# A minibinder against a *Lepeophtheirus salmonis* SH3 domain-containing protein

The target was an SH3 domain-containing protein from *Lepeophtheirus salmonis*.

Target sequence: MKVFNTQHTIVPPNITSPSSTKIPHPKSTRGALAPREKFKCIATFPASGKYELNMEENDIVYLNSRREDGWCKGTSERTGQVGLFPISFVTKINPQ

Starting binder: PITKYEITATKLEAGREDGRRYLSFRDVRTGRTYRLYFGRAEDDGDDRRAPYILYYDANNVNLSERRVLEVRMEKLASGRYIIYIYVEPPQ

Folding the sequences together gives this model.
């Protein structure tokens, strides 16, 4: 068994040394995060400021994360932009 | 118990008042007009919270303001909207 938990040959960091290992679990953030949930915009949402996502009715938005205060971060299929929007302006689309 | 409103509207209209955005709609069954105000994602405290309802009718600008727990919206094939609003019970 090749127990290579860090088979990057460039840096053989010590395990007992500082906790700042150069290889913090790259797999934990793999791009294969659960497929992003797909939502449809029910009502036009005009973004205010640079952090919010402009959405038009019927836009498809892929959800990245959901805050506890009802705001969500997602990506617009139409524009490719990423931003925040209220979950109440979208409804989930069954992917299958 | 949590109070639930179920409103059927033919259109949703966006607007602004005092820098706050809102969504306005009229219940086809009762004729009452509702506004859901919401803050910005970058605001702090109560100004950032999920939309809350302000009830308006011909005699009042602001009949009631309740803490909104959840809002869901659906668009029907007919083009009408159903808005579900769940609010905290009065203290």
């Amino acid at each position: 068994m090749k127990v290579f938990n860090t088979q990057h040959t460039i840096v053989p960091p010590n395990i007992t040394s500082p906790s700042s290992t150069k290889i913090p679990h790259p797999k934990s953030t793999r791009g294969a995060l659960a497929p992003r949930e797909k939502f449809k915009c029910i009502a036009t949402f005009p973004a205010s400021g640079k952090y919010e996502l402009n959405m038009e009715e019927n836009d498809i938005v892929y959800l990245n994360s959901r805050r506890e205060d009802g705001w969500c971060k997602g990506t617009s299929e139409r524009t490719g932009q990423v931003g925040l929007f209220p979950i109440s302006f979208v409804t989930k689309i069954n992917p299958q | 118990p949590i109070t639930k409103y179920e409103i059927t509207a033919t259109k949703l209209e966006a607007g602004r008042e005092d820098g706050r955005r809102y969504l306005s709609f009229r219940d086809v069954r009762t004729g009452r007009t509702y506004r859901l105000y919401f803050g910005r994602a970058e605001d702090d405290g109560d100004d950032r919270r999920a939309p809350y309802i302000l009830y308006y009718d011909a005699n009042n600008v602001n009949l009631s303001e309740r803490r909104v727990l959840e809002v869901r919206m659906e668009k029907l094939a007919s083009g009408r909207y159903i808005i579900y609003i769940y609010v905290e019970p009065p203290q």

All structures and binding effects described here were predicted by computation, not measured.

## Around target Ser48, Glu52 and Asp69

The first variant, R16N+R21I+R40N+R48E, ranked lower than the starting design, which remained the baseline. Binder Arg21 had formed a salt bridge with target Glu52 and a hydrogen bond to the Pro46 backbone, while binder Arg40 had rested against target Ser48. Isoleucine cannot supply those polar bonds, but with no reliable bound model, no single swap could be blamed.

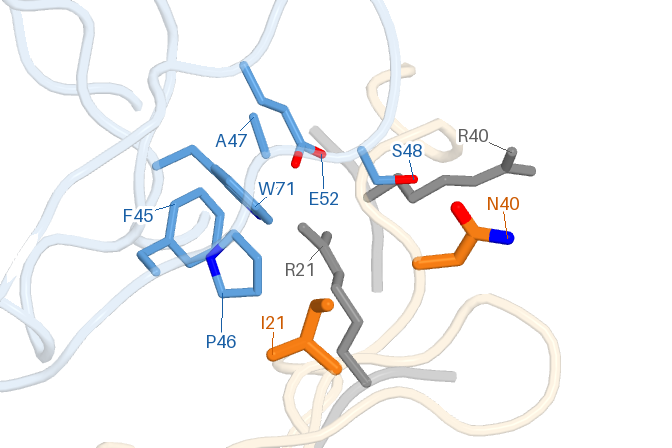
R21I and R40N overlaid on the earlier pose, with old side chains gray, new ones orange, and target Phe45, Pro46, Ser48 and Glu52 among the residues in blue. In every panel, a dashed line is a polar contact in that particular model; some don't hold up in repeat predictions, and the text doesn't count them.

F38H+R40N+A41E was predicted to be severely damaging. In the baseline, binder Phe38 lay against target Phe45 and Phe89, and binder Ala41 fitted against target Glu52, Trp71 and Leu84. The variant's placement was uncertain, though a glutamate at position 41 might have crowded that site and repelled Glu52.

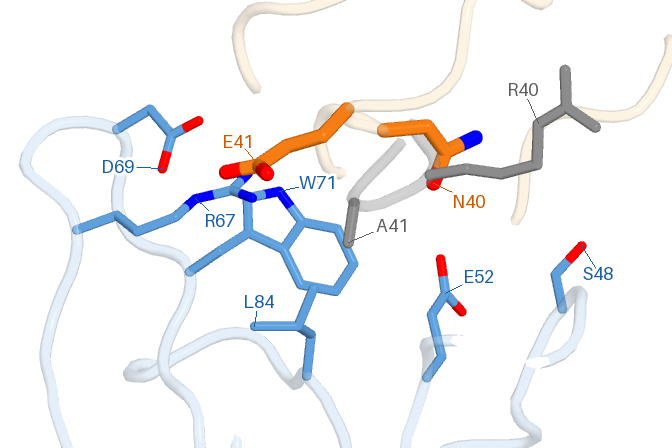
A41E and R40N overlaid on the earlier pose, near target Ser48, Glu52, Trp71 and Leu84.

D18N+R48S+L54I ranked lower. Of these binder positions, only Arg48 had engaged the target steadily, pairing with its Asp69 despite the like charge of nearby Arg67. Losing that salt bridge may have mattered, but no dependable complex emerged to show it.

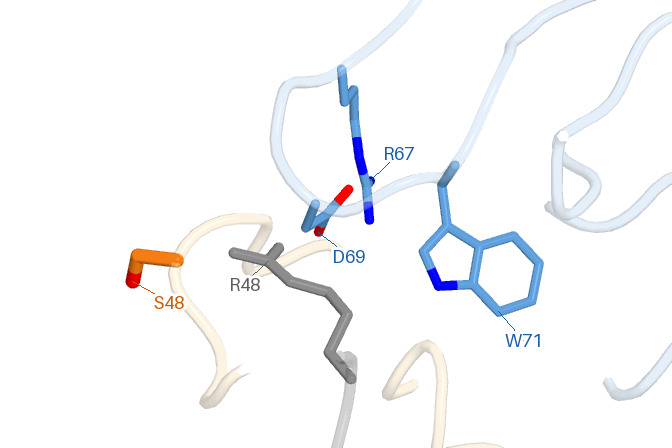
R48S overlaid on the earlier pose, beside target Arg67, Asp69 and Trp71.

## The surface around target Pro46 and Phe89

A14L+F38W+V61N ranked higher and became the baseline. Binder Ala14 had made no lasting contact, whereas the longer Leu14 reached target Thr44 and Pro46. Binder Trp38 kept the contact with target Phe89 but not Phe45, and position 61 stayed out of the interface. Burying more nonpolar surface plausibly helped, although the swaps were not tested separately.

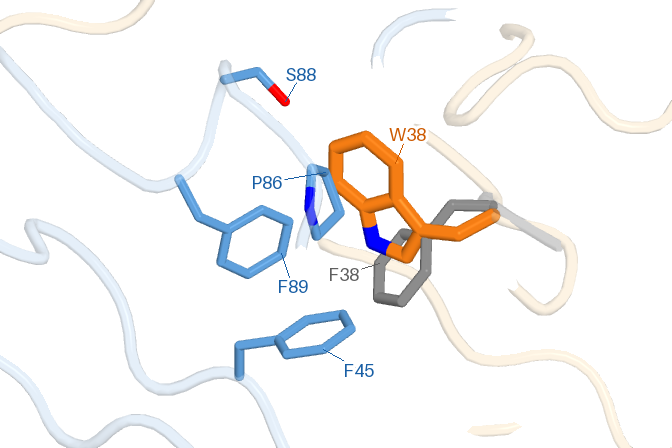
F38W beside target Phe45, Pro86, Ser88 and Phe89.

W38T+A41M+R48D ranked far lower. No trustworthy pose was found, but the old contacts suggested reasons. The binder gave up its aromatic ring against target Phe89, put a long methionine where alanine had fitted against target Trp71 and Leu84, and turned its partner for target Asp69 into a like charge.

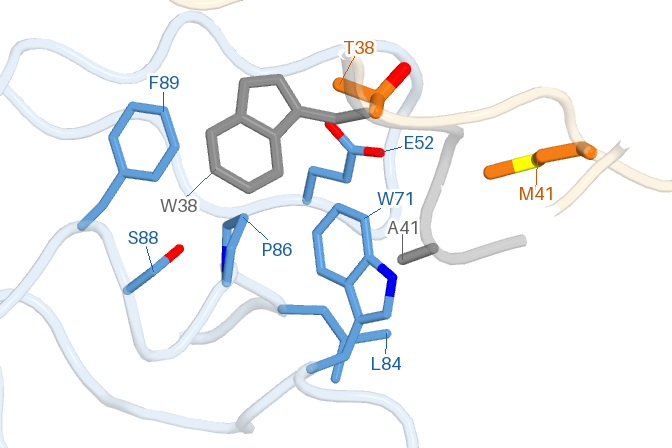
A41M and W38T overlaid on the earlier pose, near target Glu52, Trp71, Leu84 and Phe89.

L12A+L14Y+R40A+K75D was predicted to be damaging. Binder Tyr14 met target Pro46 and Phe89, Ala12 remained peripheral, and Ala40 lost the contact with target Ser48. Reversing the charge at binder position 75 exchanged a salt bridge to target Glu57 for one to Lys40. The binder shifted and lost bonds to target Pro46, Glu52 and Asp69, which may have outweighed the new contacts.

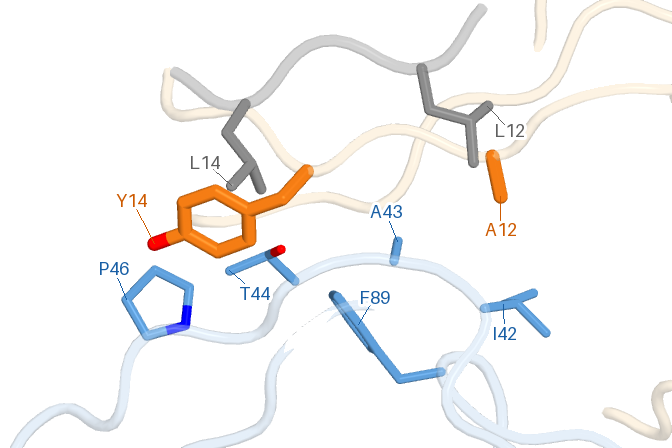
L14Y and L12A beside target Ile42, Ala43, Thr44, Pro46 and Phe89.

L12I+L23F+A41G+R48K ranked below the baseline. In a shifted pose, binder Phe23 reached target Phe45 and Pro46 as well as Phe89, while Ile12 only grazed target Ala43. However, binder Gly41 and Lys48 kept none of their predecessors' contacts with target Glu52, Asp69, Trp71 and Leu84. The added aromatic contact apparently did not compensate.

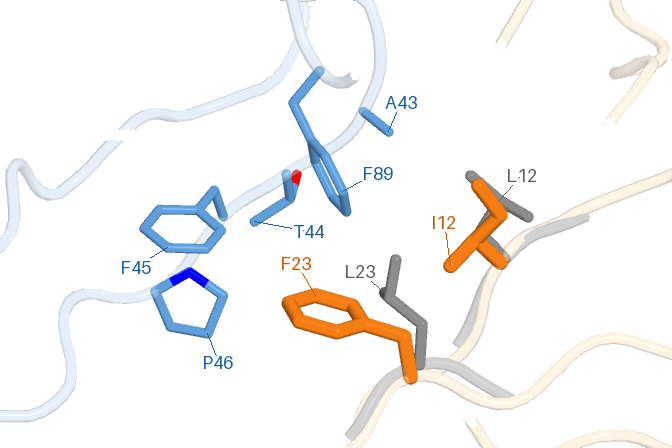
L23F and L12I near target Ala43, Phe45, Pro46 and Phe89, with the old binder superposed on the new pose.

## Facing target Glu52 and Trp71

R21Q+E42Q+Y81I ranked far lower. Binder Glu42 had leaned on target Tyr51, and binder Tyr81 had only brushed the target. Glutamine at position 21 removed the charge that paired with target Glu52, a plausible cause, although the variant could not be placed with confidence.

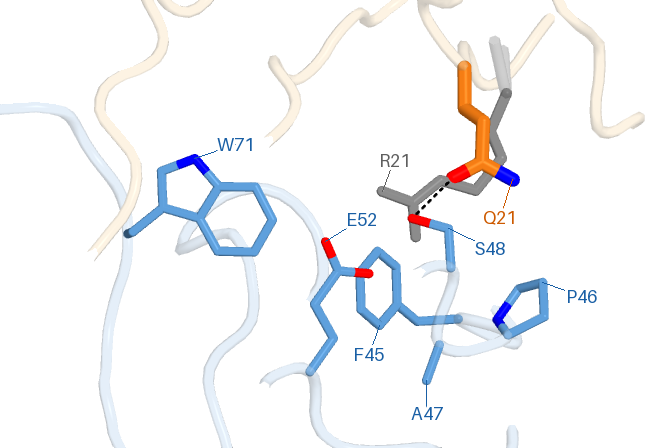
R21Q with target Phe45, Pro46, Ala47, Ser48, Glu52 and Trp71.

R21E alone was predicted to be severely damaging. Binder Arg21 had lain along target Phe45 while bonding to the Pro46 backbone and Glu52. The variant had no reliable pose, probably because glutamate cannot donate that hydrogen bond and would face another negative charge.

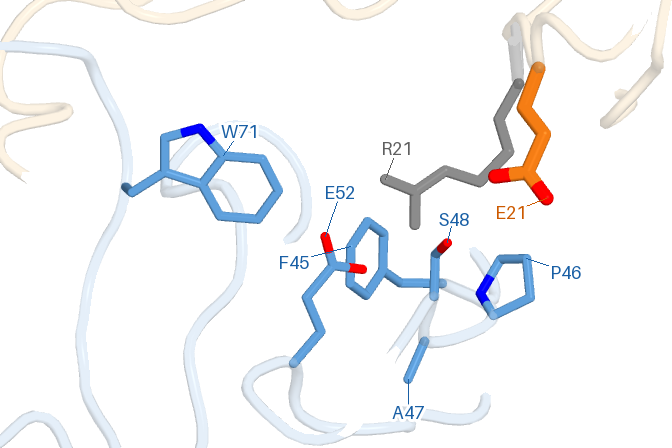
R21E overlaid on the earlier pose, near target Phe45, Pro46 and Glu52.

G39P alone was predicted to be advantageous and was carried forward. Binder Gly39 had only skimmed target Glu52 and Trp71, whereas Pro39 sat against target Asp69 and hydrogen-bonded through its backbone to Trp71. The pose moved, bringing binder Leu14 onto target Phe45 and Phe89 and binder Arg16 into a hydrogen bond with target Ser48. Binder Leu23 and Ala41 drew away from target Phe89 and Glu52, respectively. Proline restricts a loop's shape, so the benefit may have come from reseating the binder.

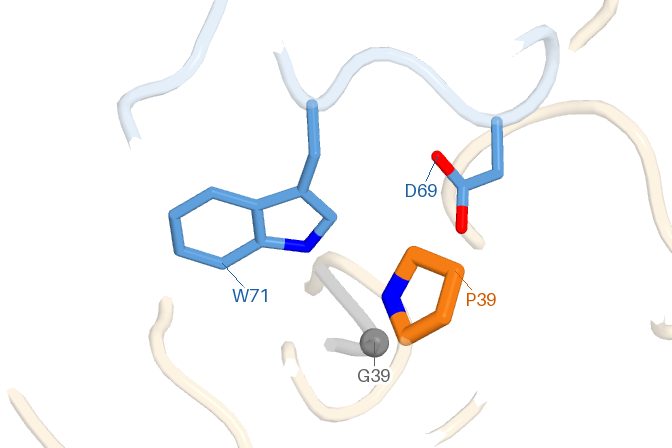
G39P beside target Asp69 and Trp71, with the old binder superposed on the new pose.

R16S ranked far lower. Although it had no steady partner in the starting design, binder Arg16 now bonded to both backbone and side chain of target Ser48 and paired with Glu52. Serine, short and uncharged, kept none of this. Binder Leu14 also slid off target Phe45 and Phe89, suggesting that the arginine had helped hold the pose.

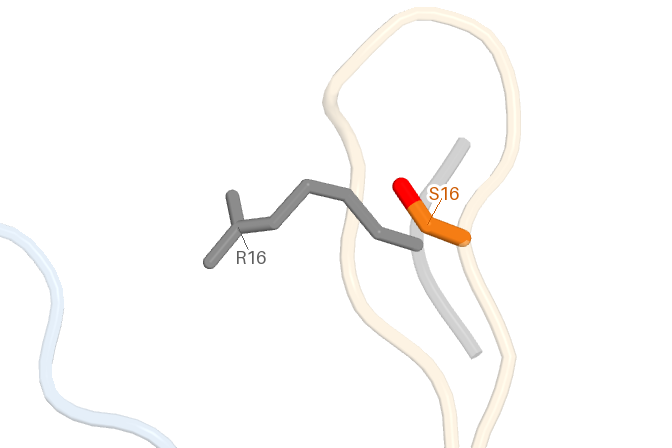
R16S with the old binder superposed on the new pose and no target residue near enough to draw.

## From target Ile42 and Glu57 to Phe89

L12K+L14Q+D44Y was predicted to be highly damaging. The binder adopted a different pose, with its Lys12 pairing with target Glu57 and its Tyr44 meeting target Glu52 and Trp71, where Asp44 had touched target Arg67. Binder Gln14 bonded to the target Thr44 backbone in place of leucine's contacts with Phe45, Pro46 and Phe89. The new polar bonds seemed a poor trade for that nonpolar fit.

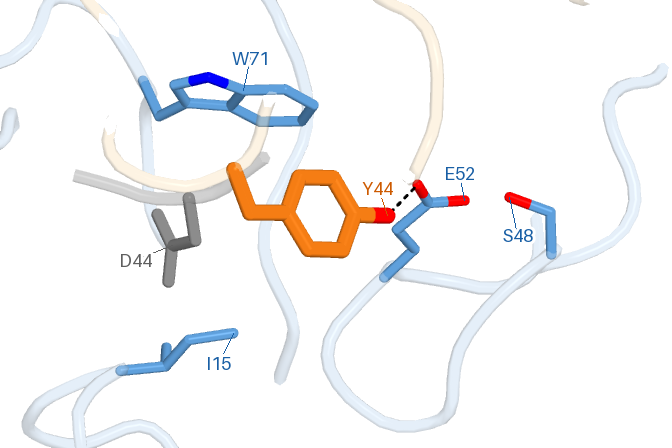
D44Y near target Ile15, Ser48, Glu52 and Trp71, with the old binder superposed on the new pose.

L12V+R16I+R49Q+K75E ranked far below the baseline. Binder position 12 had been marginal, but Arg16, Arg49 and Lys75 had formed salt bridges with target Glu52, Glu68 and Glu57, respectively. No convincing complex was obtained, consistent with a loss of charge complementarity to this acidic surface.

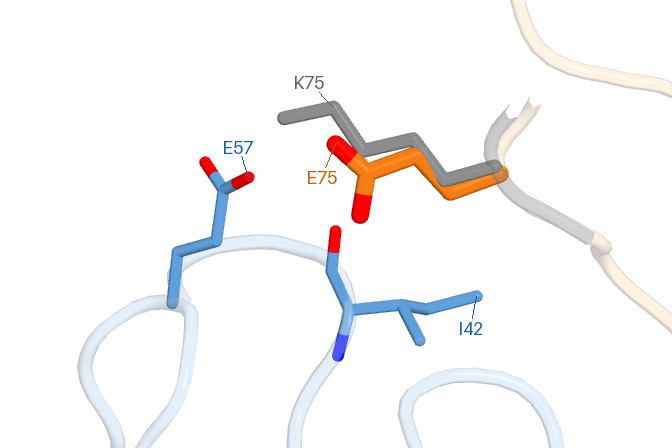
K75E overlaid on the earlier pose, beside target Ile42 and Glu57.

L23E+P39G+V71A+K75R ranked higher and became the baseline. Binder Arg75 kept the salt bridge to target Glu57 and added a hydrogen bond to the Ile42 backbone. Binder Glu23 settled against target Phe89, Ala71 eased away from target Ser48, and a shift brought binder Trp38 onto target Phe45. The restored Gly39 bonded through its backbone to target Asp69 and Trp71, so proline was not required in this setting. Which swap supplied the gain remained unresolved.

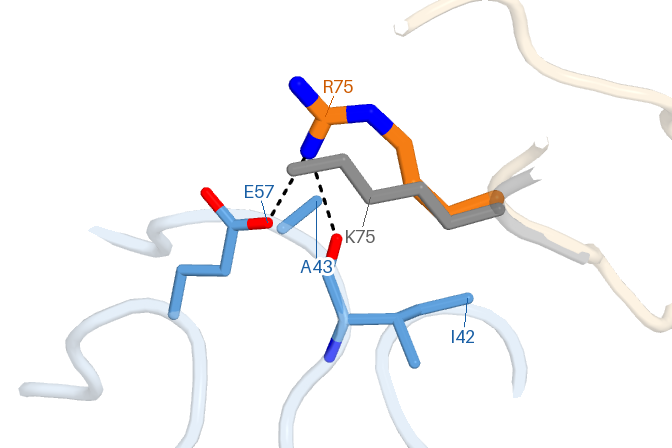
K75R beside target Ile42, Ala43 and Glu57.

## The target loop from Arg67 to Gly70

Y52L was predicted to be damaging. Binder Tyr52 had covered target Asp69 and Gly70, whereas leucine made no stable contact and the pose shifted. The flat, longer ring probably suited this loop better, and a new hydrogen bond from binder Glu23 to target Ser88 did not make up the difference.

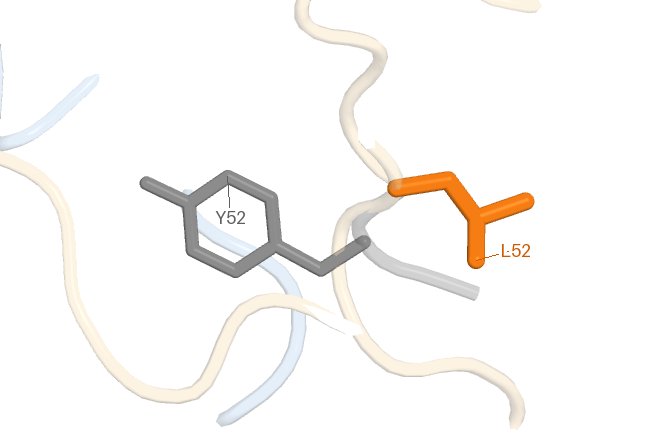
Y52L with the old binder superposed on the new pose and no target residue within drawing range.

D43P+D47P+A50L ranked lower. Binder Pro43 touched target Tyr51 but lost a backbone hydrogen bond to target Arg67. Binder Ala41 also lost its bond to that arginine, while Glu42 gained one. Binder Pro47 removed a like charge near target Glu68, and Leu50 stayed peripheral. These mixed changes did not clearly explain the outcome.

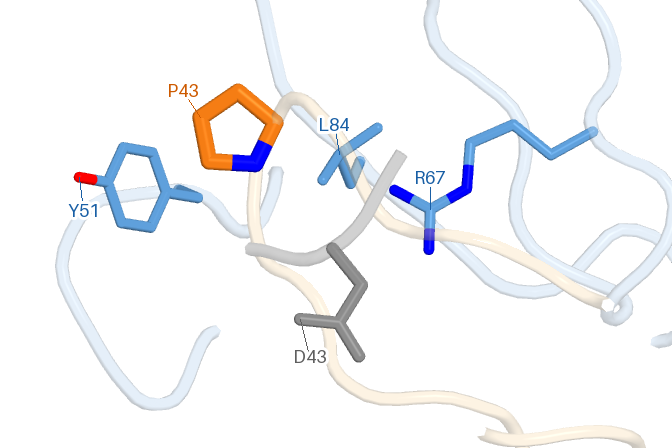
D43P near target Tyr51, Arg67 and Leu84, with the old binder superposed on the new pose.

## The whole interface

The best design carried A14L+L23E+F38W+V61N+V71A+K75R. It ranked far higher than the start, and its interface was predicted with confidence.

Final binder: PITKYEITATKLELGREDGRRYESFRDVRTGRTYRLYWGRAEDDGDDRRAPYILYYDANNNNLSERRVLEARMERLASGRYIIYIYVEPPQ

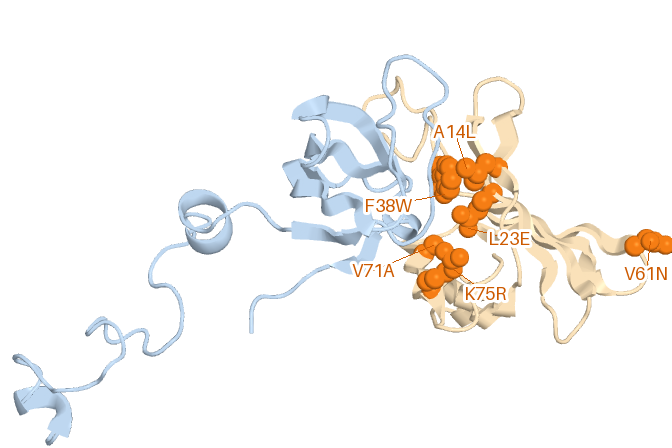
The final complex, with the target pale blue, the binder pale orange and side chains that differ from the start as orange spheres.

The predictions most clearly favored arginines at binder positions 16 and 21, converging on target Ser48 and Glu52, and tyrosine at 52 against target Asp69 and Gly70. Single swaps supported each of these.

On the less direct evidence of combined swaps and modelled contacts, they favored a nonpolar group of binder Leu14, Trp38 and Met73 around target Phe89, extending to Phe45, Pro46 and Ile42. They also favored a positive residue at binder position 75 facing target Glu57, and a compact alanine at 41 against target Trp71. At binder position 39, either glycine or proline could offer a backbone bond to Trp71.

The changes to avoid were losing either arginine or trading the ring at 52 for leucine. An acid at 75, replacement of Ala41 and a smaller polar residue at 38 were also suspect, having appeared only in lower-ranked combinations.